# Shaping a nanobody against ribosome-binding factor A

The surface this nanobody covers on ribosome-binding factor A from Legionellales is a stretch of β-sheet bordered by loops and helices. All structures and outcomes here come from a structural model, so they are plausible predictions that no measurement has verified.

Target: MSSSSKRVRRMADLIQREVSLILRQHVVDPRLQQLVITLVEMSPDLKSARILFTVPDAEMVDDVMQALTKASGFMRSQMAKTAELRYVPKLFFQYDAQLLQAERLSNLIDQVAPSAEQ

Starting nanobody: EVQLQASGGGFVQPGGSLRLSCAASGYDFSDAIMGWFRQAPGKEREFVSAIDLLLPDRTYYADSVKGRFTISRDNSKNTVYLQMNSLRAEDTATYYCAPAAPIGRGFGPKDYKYWGQGTQVTVSS

A model of the two together, with the target as the first chain:
Amino acid sequence: MSSSSKRVRRMADLIQREVSLILRQHVVDPRLQQLVITLVEMSPDLKSARILFTVPDAEMVDDVMQALTKASGFMRSQMAKTAELRYVPKLFFQYDAQLLQAERLSNLIDQVAPSAEQ
Amino acid sequence: EVQLQASGGGFVQPGGSLRLSCAASGYDFSDAIMGWFRQAPGKEREFVSAIDLLLPDRTYYADSVKGRFTISRDNSKNTVYLQMNSLRAEDTATYYCAPAAPIGRGFGPKDYKYWGQGTQVTVSS
């Protein structure tokens, strides 16, 4: 694994911490109060971040996505204030469905596409 | 406006091969999961395969196509490919590409507005 892979993982961890903090301390939208960030995946060039999240009820997902879209510019603005980021990546939010969680485990064990295990 | 165009379909005998292409204009693929879907006459659209363009070693296949179809991408051409080998009559369908989102144990289209005309694959002896 190259040093760029370690840099990508470190940046993903930083983004997860910063976005979680911003959502708790600076965003008051009630649709975002039950959201939990589960994982951040960074592009290798560090210009894009996919932020995976869960909510208590899958029916909330559309409303939460709409709220995150409205808050994205504010979140990037808050992230720009930290000295740890040279560039603030584009933020893409995605619901962390059961299939994606199972696929992360499968990719560690098996290269075949996920089967109907559940 | 975003346009996703599937191409590469055709008429082929059972056991044959085809390679489909999905090219996009006006869409930022940097975070997308791109999917292939198909629809035969009188049937529901179904998931075929998907590739994660942010993390490109992640690929997904419907059980009916595992081992026969291979999804891939060429970032230099902003194009996703579906290599279809060992084709069978039941693979006959119109094939579409679109951004995909997980649903249950497979994938569905993220937004139906990206569906183009598709490309016809006909497998017949």
């Amino acid at each position: 694994m190259s040093s760029s892979s370690k840099r990508v993982r470190r940046m993903a961890d930083l983004i997860q911490r910063e976005v979680s903090l911003i959502l708790r301390q600076h965003v008051v939208d009630p649709r975002l109060q039950q959201l939990v960030i589960t994982l951040v995946e960074m592009s290798p060039d560090l210009k894009s971040a996919r932020i995976l999240f869960t909510v208590p009820d899958a029916e909330m997902v559309d409303d939460v996505m709409q709220a995150l879209t409205k808050a994205s510019g504010f979140m990037r603005s808050q992230m720009a204030k930290t000295a740890e980021l040279r560039y603030v990546p584009k933020l893409f939010f995605q619901y962390d469905a059961q299939l994606l969680q199972a696929e992360r485990l499968s990719n560690l064990i098996d290269q075949v596409a996920p089967s109907a295990e559940q | 406006e975003v346009q996703l165009q599937a191409s590469g379909g055709g008429f082929v005998q059972p056991g044959g091969s085809l390679r489909l292409s999905c090219a996009a204009s006006g869409y930022d693929f940097s975070d997308a999961i791109m999917g292939w879907f198909r629809q035969a006459p009188g049937k529901e659209r179904e998931f075929v395969s998907a590739i994660d363009l942010l993390l490109p070693d992640r690929t997904y296949y419907a059980d009916s196509v595992k081992g026969r179809f291979t999804i891939s991408r060429d970032n230099s051409k902003n194009t996703v490919y579906l290599q279809m080998n060992s084709l069978r009559a039941e693979d006959t369908a119109t094939y579409y590409c679109a951004p995909a989102a997980p649903i249950g144990r497979g994938f569905g289209p993220k937004d139906y507005k990206y569906w183009g005309q598709g490309t016809q694959v006909t497998v017949s002896s």

Numbering is sequential along each chain, and residues are the binder's unless assigned to the target. Each mutant is built on the best design so far, the incumbent.

## Mutant 1

The starting design has no reliable pose, so its contacts are unknown. Swapping Ile103 to Thr in CDR3 leaves the prediction about level, and the swap is dropped. The threonine only grazes target Tyr95 and Ala97, probably too lightly to matter.

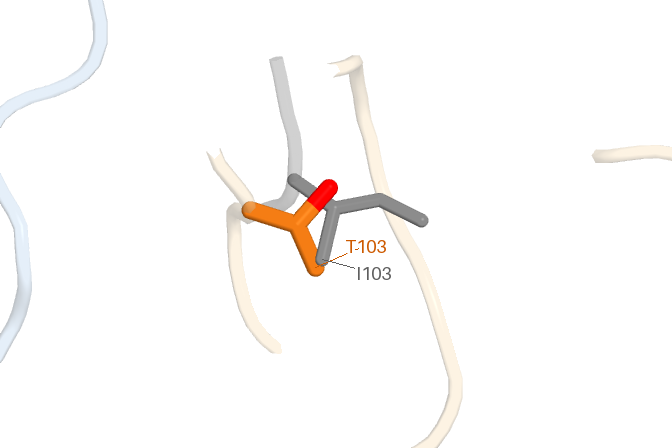
Ile103 to Thr, old side chain gray and new orange, with no target residue (otherwise blue) near enough to draw. Only one of the repeated predictions is pictured each time, with dashes for its possible hydrogen bonds; some don't hold up in repeat predictions, and the text doesn't count them.

## Mutant 2

Still without a settled pose, the design takes Asp31 to Ile in CDR1 and Leu54 to Ser in CDR2. It comes out behind in the prediction. No dependable pose emerges to explain why.

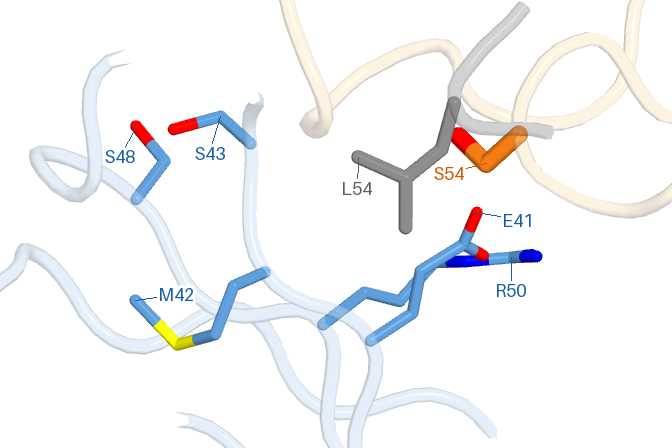
Leu54 to Ser beside target Glu41, Met42, Ser43, Ser48 and Arg50.

## Mutant 3

Asp31 to Ala replaces a residue whose partners remain unknown. The modelled interface improves greatly, and this mutant becomes the incumbent. Ala31 rests against target Phe92, and its backbone hydrogen-bonds to target Arg50. A small methyl group probably suits the aromatic ring better than a carboxylate, which is costly to bury.

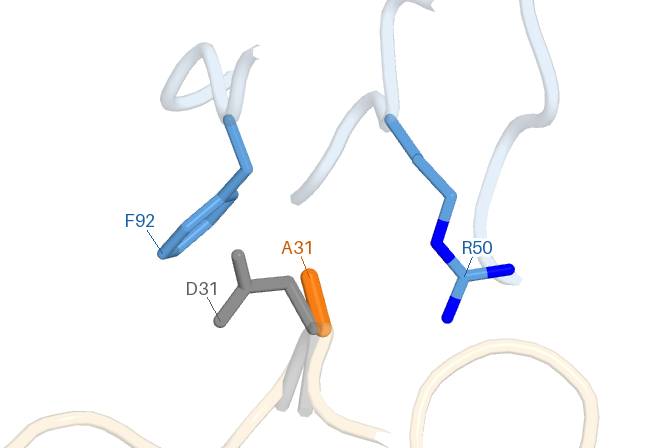
Asp31 to Ala with target Arg50 and Phe92.

## Mutant 4

Ala100 to Leu and Ile103 to Thr alter CDR3 residues that lack lasting target contacts. The pair comes out ahead in the prediction and is kept.

In a shifted pose, Thr103 meets target Val61 and Met65, while binder Leu100 only brushes target Gln94. Pro102 leaves target Leu100 for target Met65, and the backbones of Ala101 and Pro102 hydrogen-bond to target Gln94. Better seating of the loop is the likely gain, though neither swap can claim it alone.

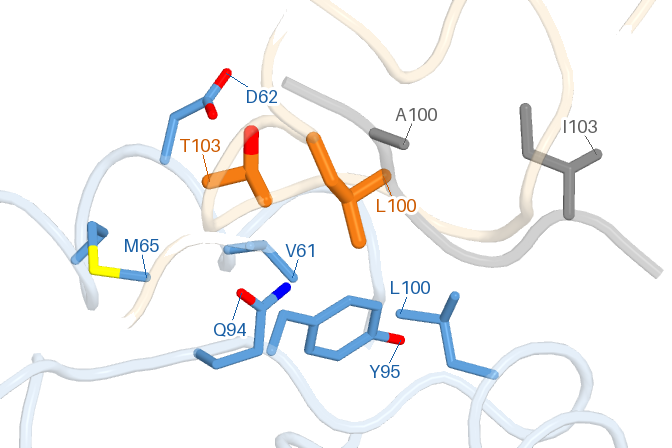
Ala100 to Leu and Ile103 to Thr near target Val61, Met65 and Gln94.

## Mutant 5

The swaps are Leu55 to Val and Gly104 to Ala. Leu55 lies against target Glu41, and Gly104 skims target Gln94, Tyr95, Ala97 and Leu100. The modelled interface improves, and both swaps join the incumbent. Apart from Ala104 no longer reaching target Leu100, the contacts are unchanged and do not explain the gain.

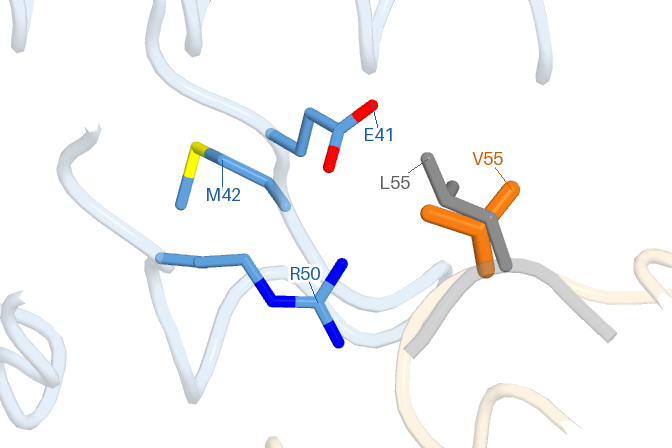
Leu55 to Val with target Glu41, Met42 and Arg50.

## Mutant 6

Ala104 to Met enlarges that lightly touching residue, and Phe107 to Leu replaces a ring resting on target Leu100 and Glu103. The modelled interface deteriorates sharply.

The binder shifts: Met104 takes over target Leu100, and Leu107 merely grazes target Leu99. Losing the ring's packing or crowding position 104 may outweigh a new salt bridge from Arg105 to target Asp62.

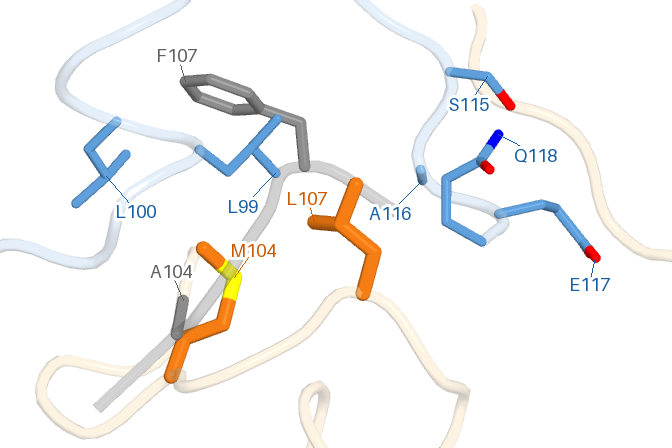
Ala104 to Met and Phe107 to Leu, with target residues including Leu99 and Leu100.

## Mutant 7

Asp28 to Asn accompanies Leu54 to Phe. Asp28 forms a salt bridge with target Lys90 and touches target Phe92, while Leu54 nestles among target Glu41, Met42, Ser43, Ser48 and Arg50. The mutant falls far behind in the prediction.

Phe54 keeps those neighbours and adds target Ala49, but Asn28 disengages. The lost charge pair is a likely cost, although the larger ring may also fit poorly.

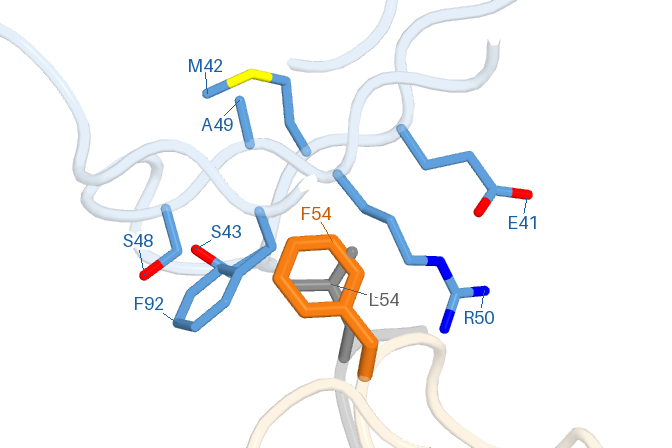
Leu54 to Phe among target Glu41, Met42, Ser43, Ser48, Ala49 and Arg50.

## Mutant 8

Ala31 to Gly removes the methyl beside target Phe92, and Asp52 to Gly removes a carboxylate that pairs with target Arg50 near the like-charged target Glu41. The modelled interface deteriorates severely, leaving no reliable pose. Lost contacts and glycine's flexibility could both contribute.

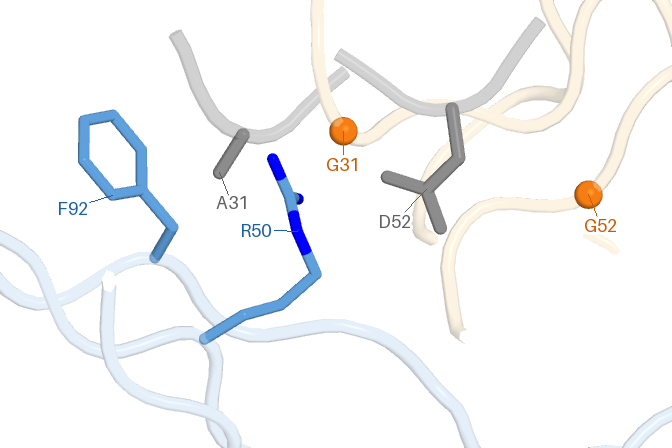
Ala31 to Gly and Asp52 to Gly with target Arg50 and Phe92.

## Mutant 9

Asp52 to Gly, at the partner of target Arg50, now comes with Arg105 to Gly. Arg105 lies against target Ala58 and Tyr95 and hydrogen-bonds to the former's backbone. In the prediction, this pair comes out far behind, with no settled pose. Sharing a swap with mutant 8 casts suspicion on the loss of Asp52, but neither mutant isolates it.

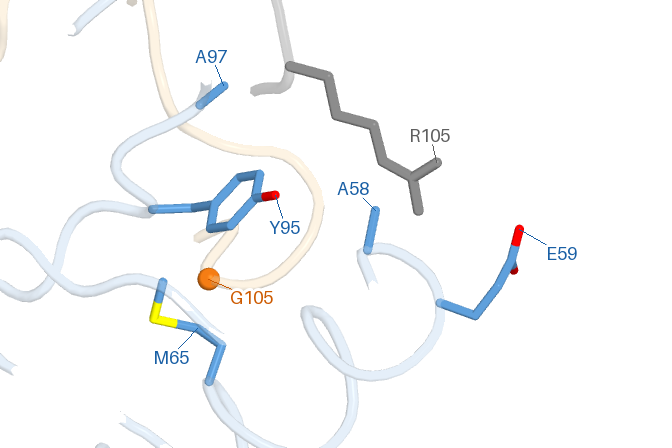
Arg105 to Gly, overlaid on the incumbent's pose near target Ala58 and Tyr95.

## Mutant 10

Leu54 to Thr and Phe107 to Tyr bring hydroxyls to the sites beside target Met42 and target Leu100, respectively. The modelled interface deteriorates greatly.

As the pose shifts, Thr54 retains only target Glu41 and Arg50, hydrogen-bonding to the latter, and Tyr107 moves to target Gln101 and Leu105. Threonine may be too short to fill leucine's place, though either swap could be responsible.

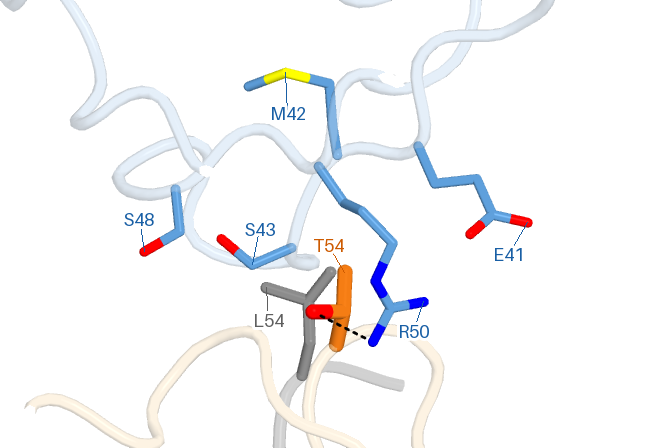
Leu54 to Thr beside target Glu41, Met42, Ser43, Ser48 and Arg50.

## Mutant 11

Arg58 to Lys is combined with Pro102 to Ile. Arg58 forms a salt bridge with target Glu41, close to target Arg50. Pro102 touches target Met65, and its backbone hydrogen-bonds to target Gln94 and Tyr95. The mutant lands far behind in the prediction.

The binder moves, and Lys58 scarcely reaches target Glu41. Ile102 contacts target Gln94 and Ala97, but the backbone bonds of binder positions 101 and 102 vanish. Proline's rigidity and arginine's reach may both matter.

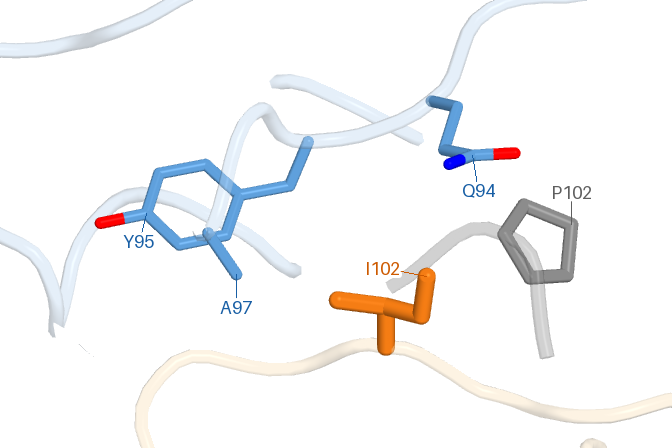
Pro102 to Ile with target Gln94, Tyr95 and Ala97.

## Mutant 12

Asp28 to Lys reverses the charge facing target Lys90, while Leu54 to Val shortens the side chain beside target Met42. The modelled interface deteriorates markedly.

In the altered pose, Lys28 has no stable partner, Val54 touches only target Glu41 and Arg50, and Phe107 leaves target Leu100 and Glu103. Charge repulsion and thinner packing are both plausible causes.

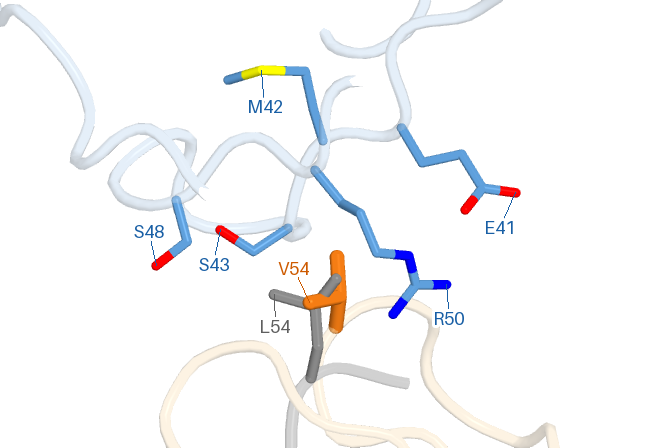
Leu54 to Val beside target Glu41, Met42, Ser43, Ser48 and Arg50.

## Mutant 13

Leu54 to Asp and Val55 to Arg put charges at positions that both contact target Glu41. The prediction puts this mutant far behind.

The binder slides until both new residues merely skim target Pro44, and Ala31 loses its hydrogen bond to target Arg50. This patch seems to favor nonpolar side chains despite its own charges.

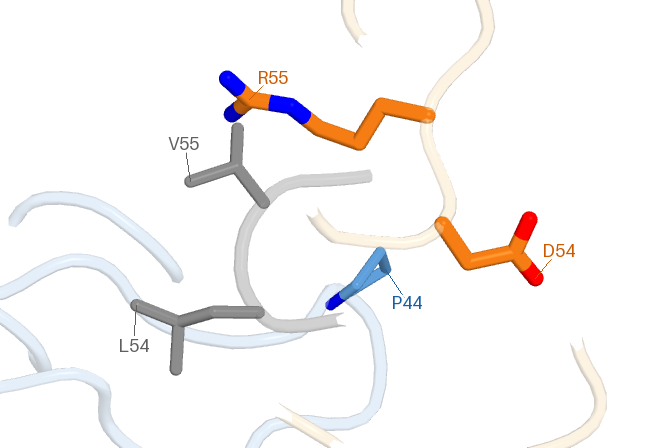
Leu54 to Asp and Val55 to Arg near target Pro44.

## Mutant 14

Thr103 to Pro changes the residue on target Val61 and Met65, and Gly106 to Ile changes one brushing target Leu99. The modelled interface deteriorates steeply.

Neither new residue holds a contact, Pro102 loses target Met65 and Gln94, and the shifted binder meets the target's C-terminal region through framework Phe37 and Phe47. Both swaps restrict the backbone, so either might distort CDR3.

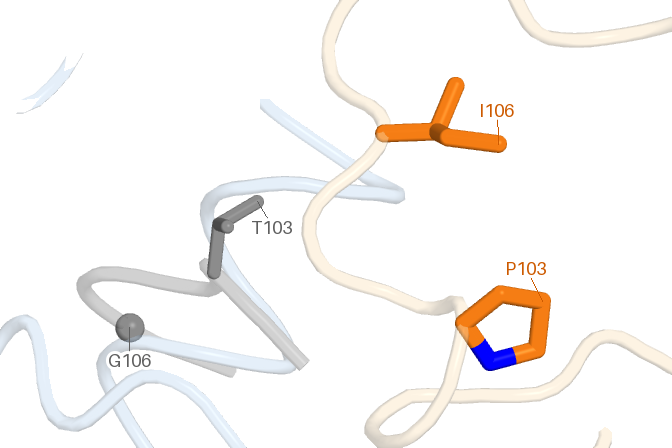
Thr103 to Pro and Gly106 to Ile, with no target residue within drawing range.

## Mutant 15

Pro102 to Phe replaces the proline against target Met65, while Gly108 to Tyr alters a residue without a steady partner. The mutant comes out far behind in the prediction.

The binder adopts a different pose, with Phe102 against target Gln94 and Tyr108 unengaged. As in mutant 11, position 102 loses its backbone hydrogen bonds, suggesting that proline helps align them.

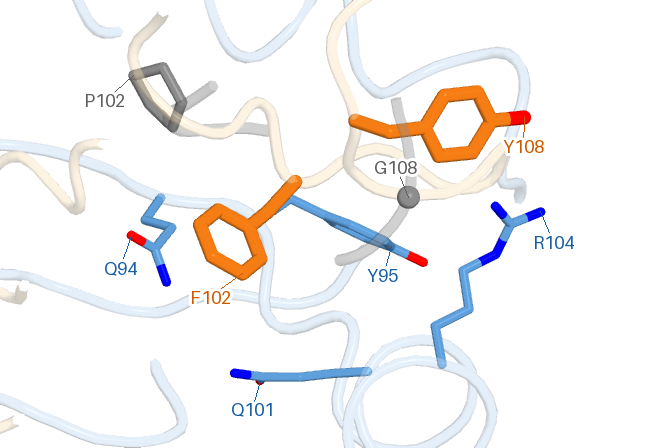
Pro102 to Phe and Gly108 to Tyr with target Gln94, Tyr95, Gln101 and Arg104.

## Mutant 16

Phe107 to Tyr, alone, adds a hydroxyl to the ring on target Leu100 and Glu103. The modelled interface holds about level, and the incumbent stays. Tyr107 still rests on target Leu100, so either ring seems acceptable. This points to Leu54 to Thr as the likelier problem in mutant 10.

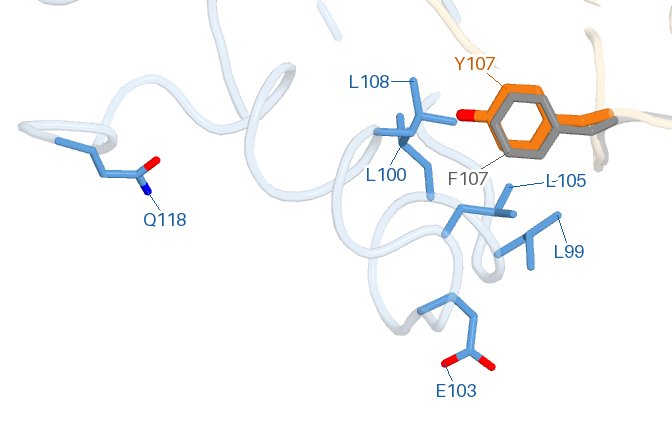
Phe107 to Tyr, with target residues including Leu99, Leu100 and Glu103.

## Mutant 17

Ile33 to Pro changes a CDR1 residue in glancing contact with target Arg50. The modelled interface deteriorates greatly. Pro33 makes the same faint contact, so contacts offer no explanation. Proline, lacking an amide hydrogen, may disturb the binder's own backbone.

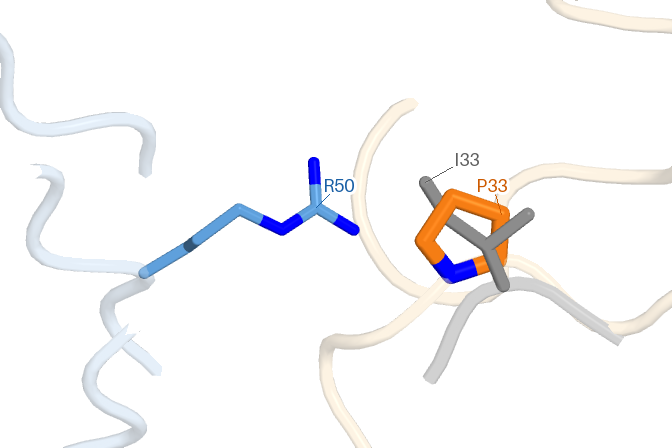
Ile33 to Pro beside target Arg50.

## Mutant 18

Tyr112 to Phe removes a hydroxyl from a CDR3 residue with no persistent target contact. The prediction is essentially unchanged, and the incumbent stands. Phe112 is equally unengaged, which probably explains the tolerance.

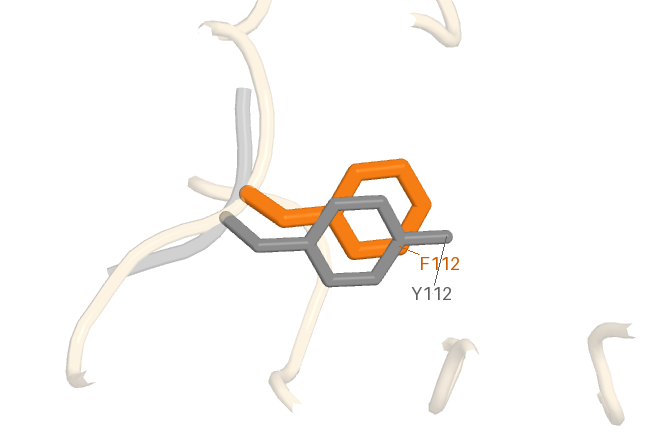
Tyr112 to Phe, with no target residue close enough to show.

## What this target wants

The best design is mutant 5, far ahead of the start in the prediction and with a confidently modelled interface. It carries Asp31 to Ala, Leu55 to Val, Ala100 to Leu, Ile103 to Thr and Gly104 to Ala.

Final nanobody: EVQLQASGGGFVQPGGSLRLSCAASGYDFSAAIMGWFRQAPGKEREFVSAIDLLVPDRTYYADSVKGRFTISRDNSKNTVYLQMNSLRAEDTATYYCAPLAPTARGFGPKDYKYWGQGTQVTVSS

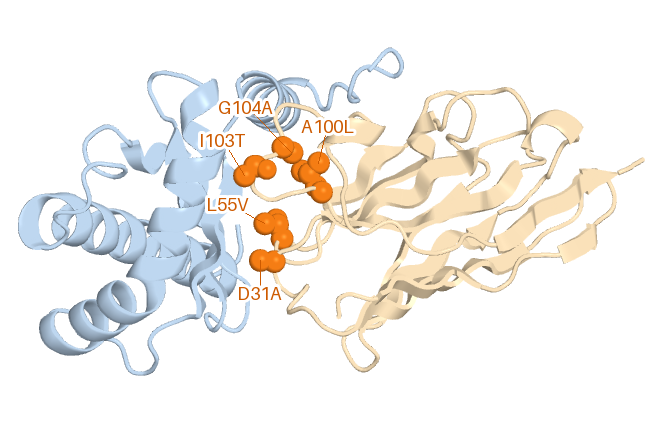
The final complex, target pale blue and binder pale orange, with changed side chains as orange spheres.

On the sheet, the predictions favor a small nonpolar Ala31 against target Phe92, the only gain traced to a single swap. They also favor Leu54 and Val55 packed beside target Glu41, surrounded by complementary charges: Asp28 for target Lys90, Asp52 for target Arg50 and Arg58 for target Glu41.

In CDR3, they favor Ala101 and a rigid Pro102 presenting backbone to the target's Gln94–Tyr95 strand. Alongside, a compact Thr103 meets target Val61 and Met65, a long Arg105 reaches target Ala58, and an aromatic residue 107 covers target Leu100.

The predictions disfavor proline at binder position 33. On the less certain evidence of paired swaps, they also disfavor removing the salt bridges, putting short or polar residues at 54, replacing Pro102, and trading contact residues for glycine.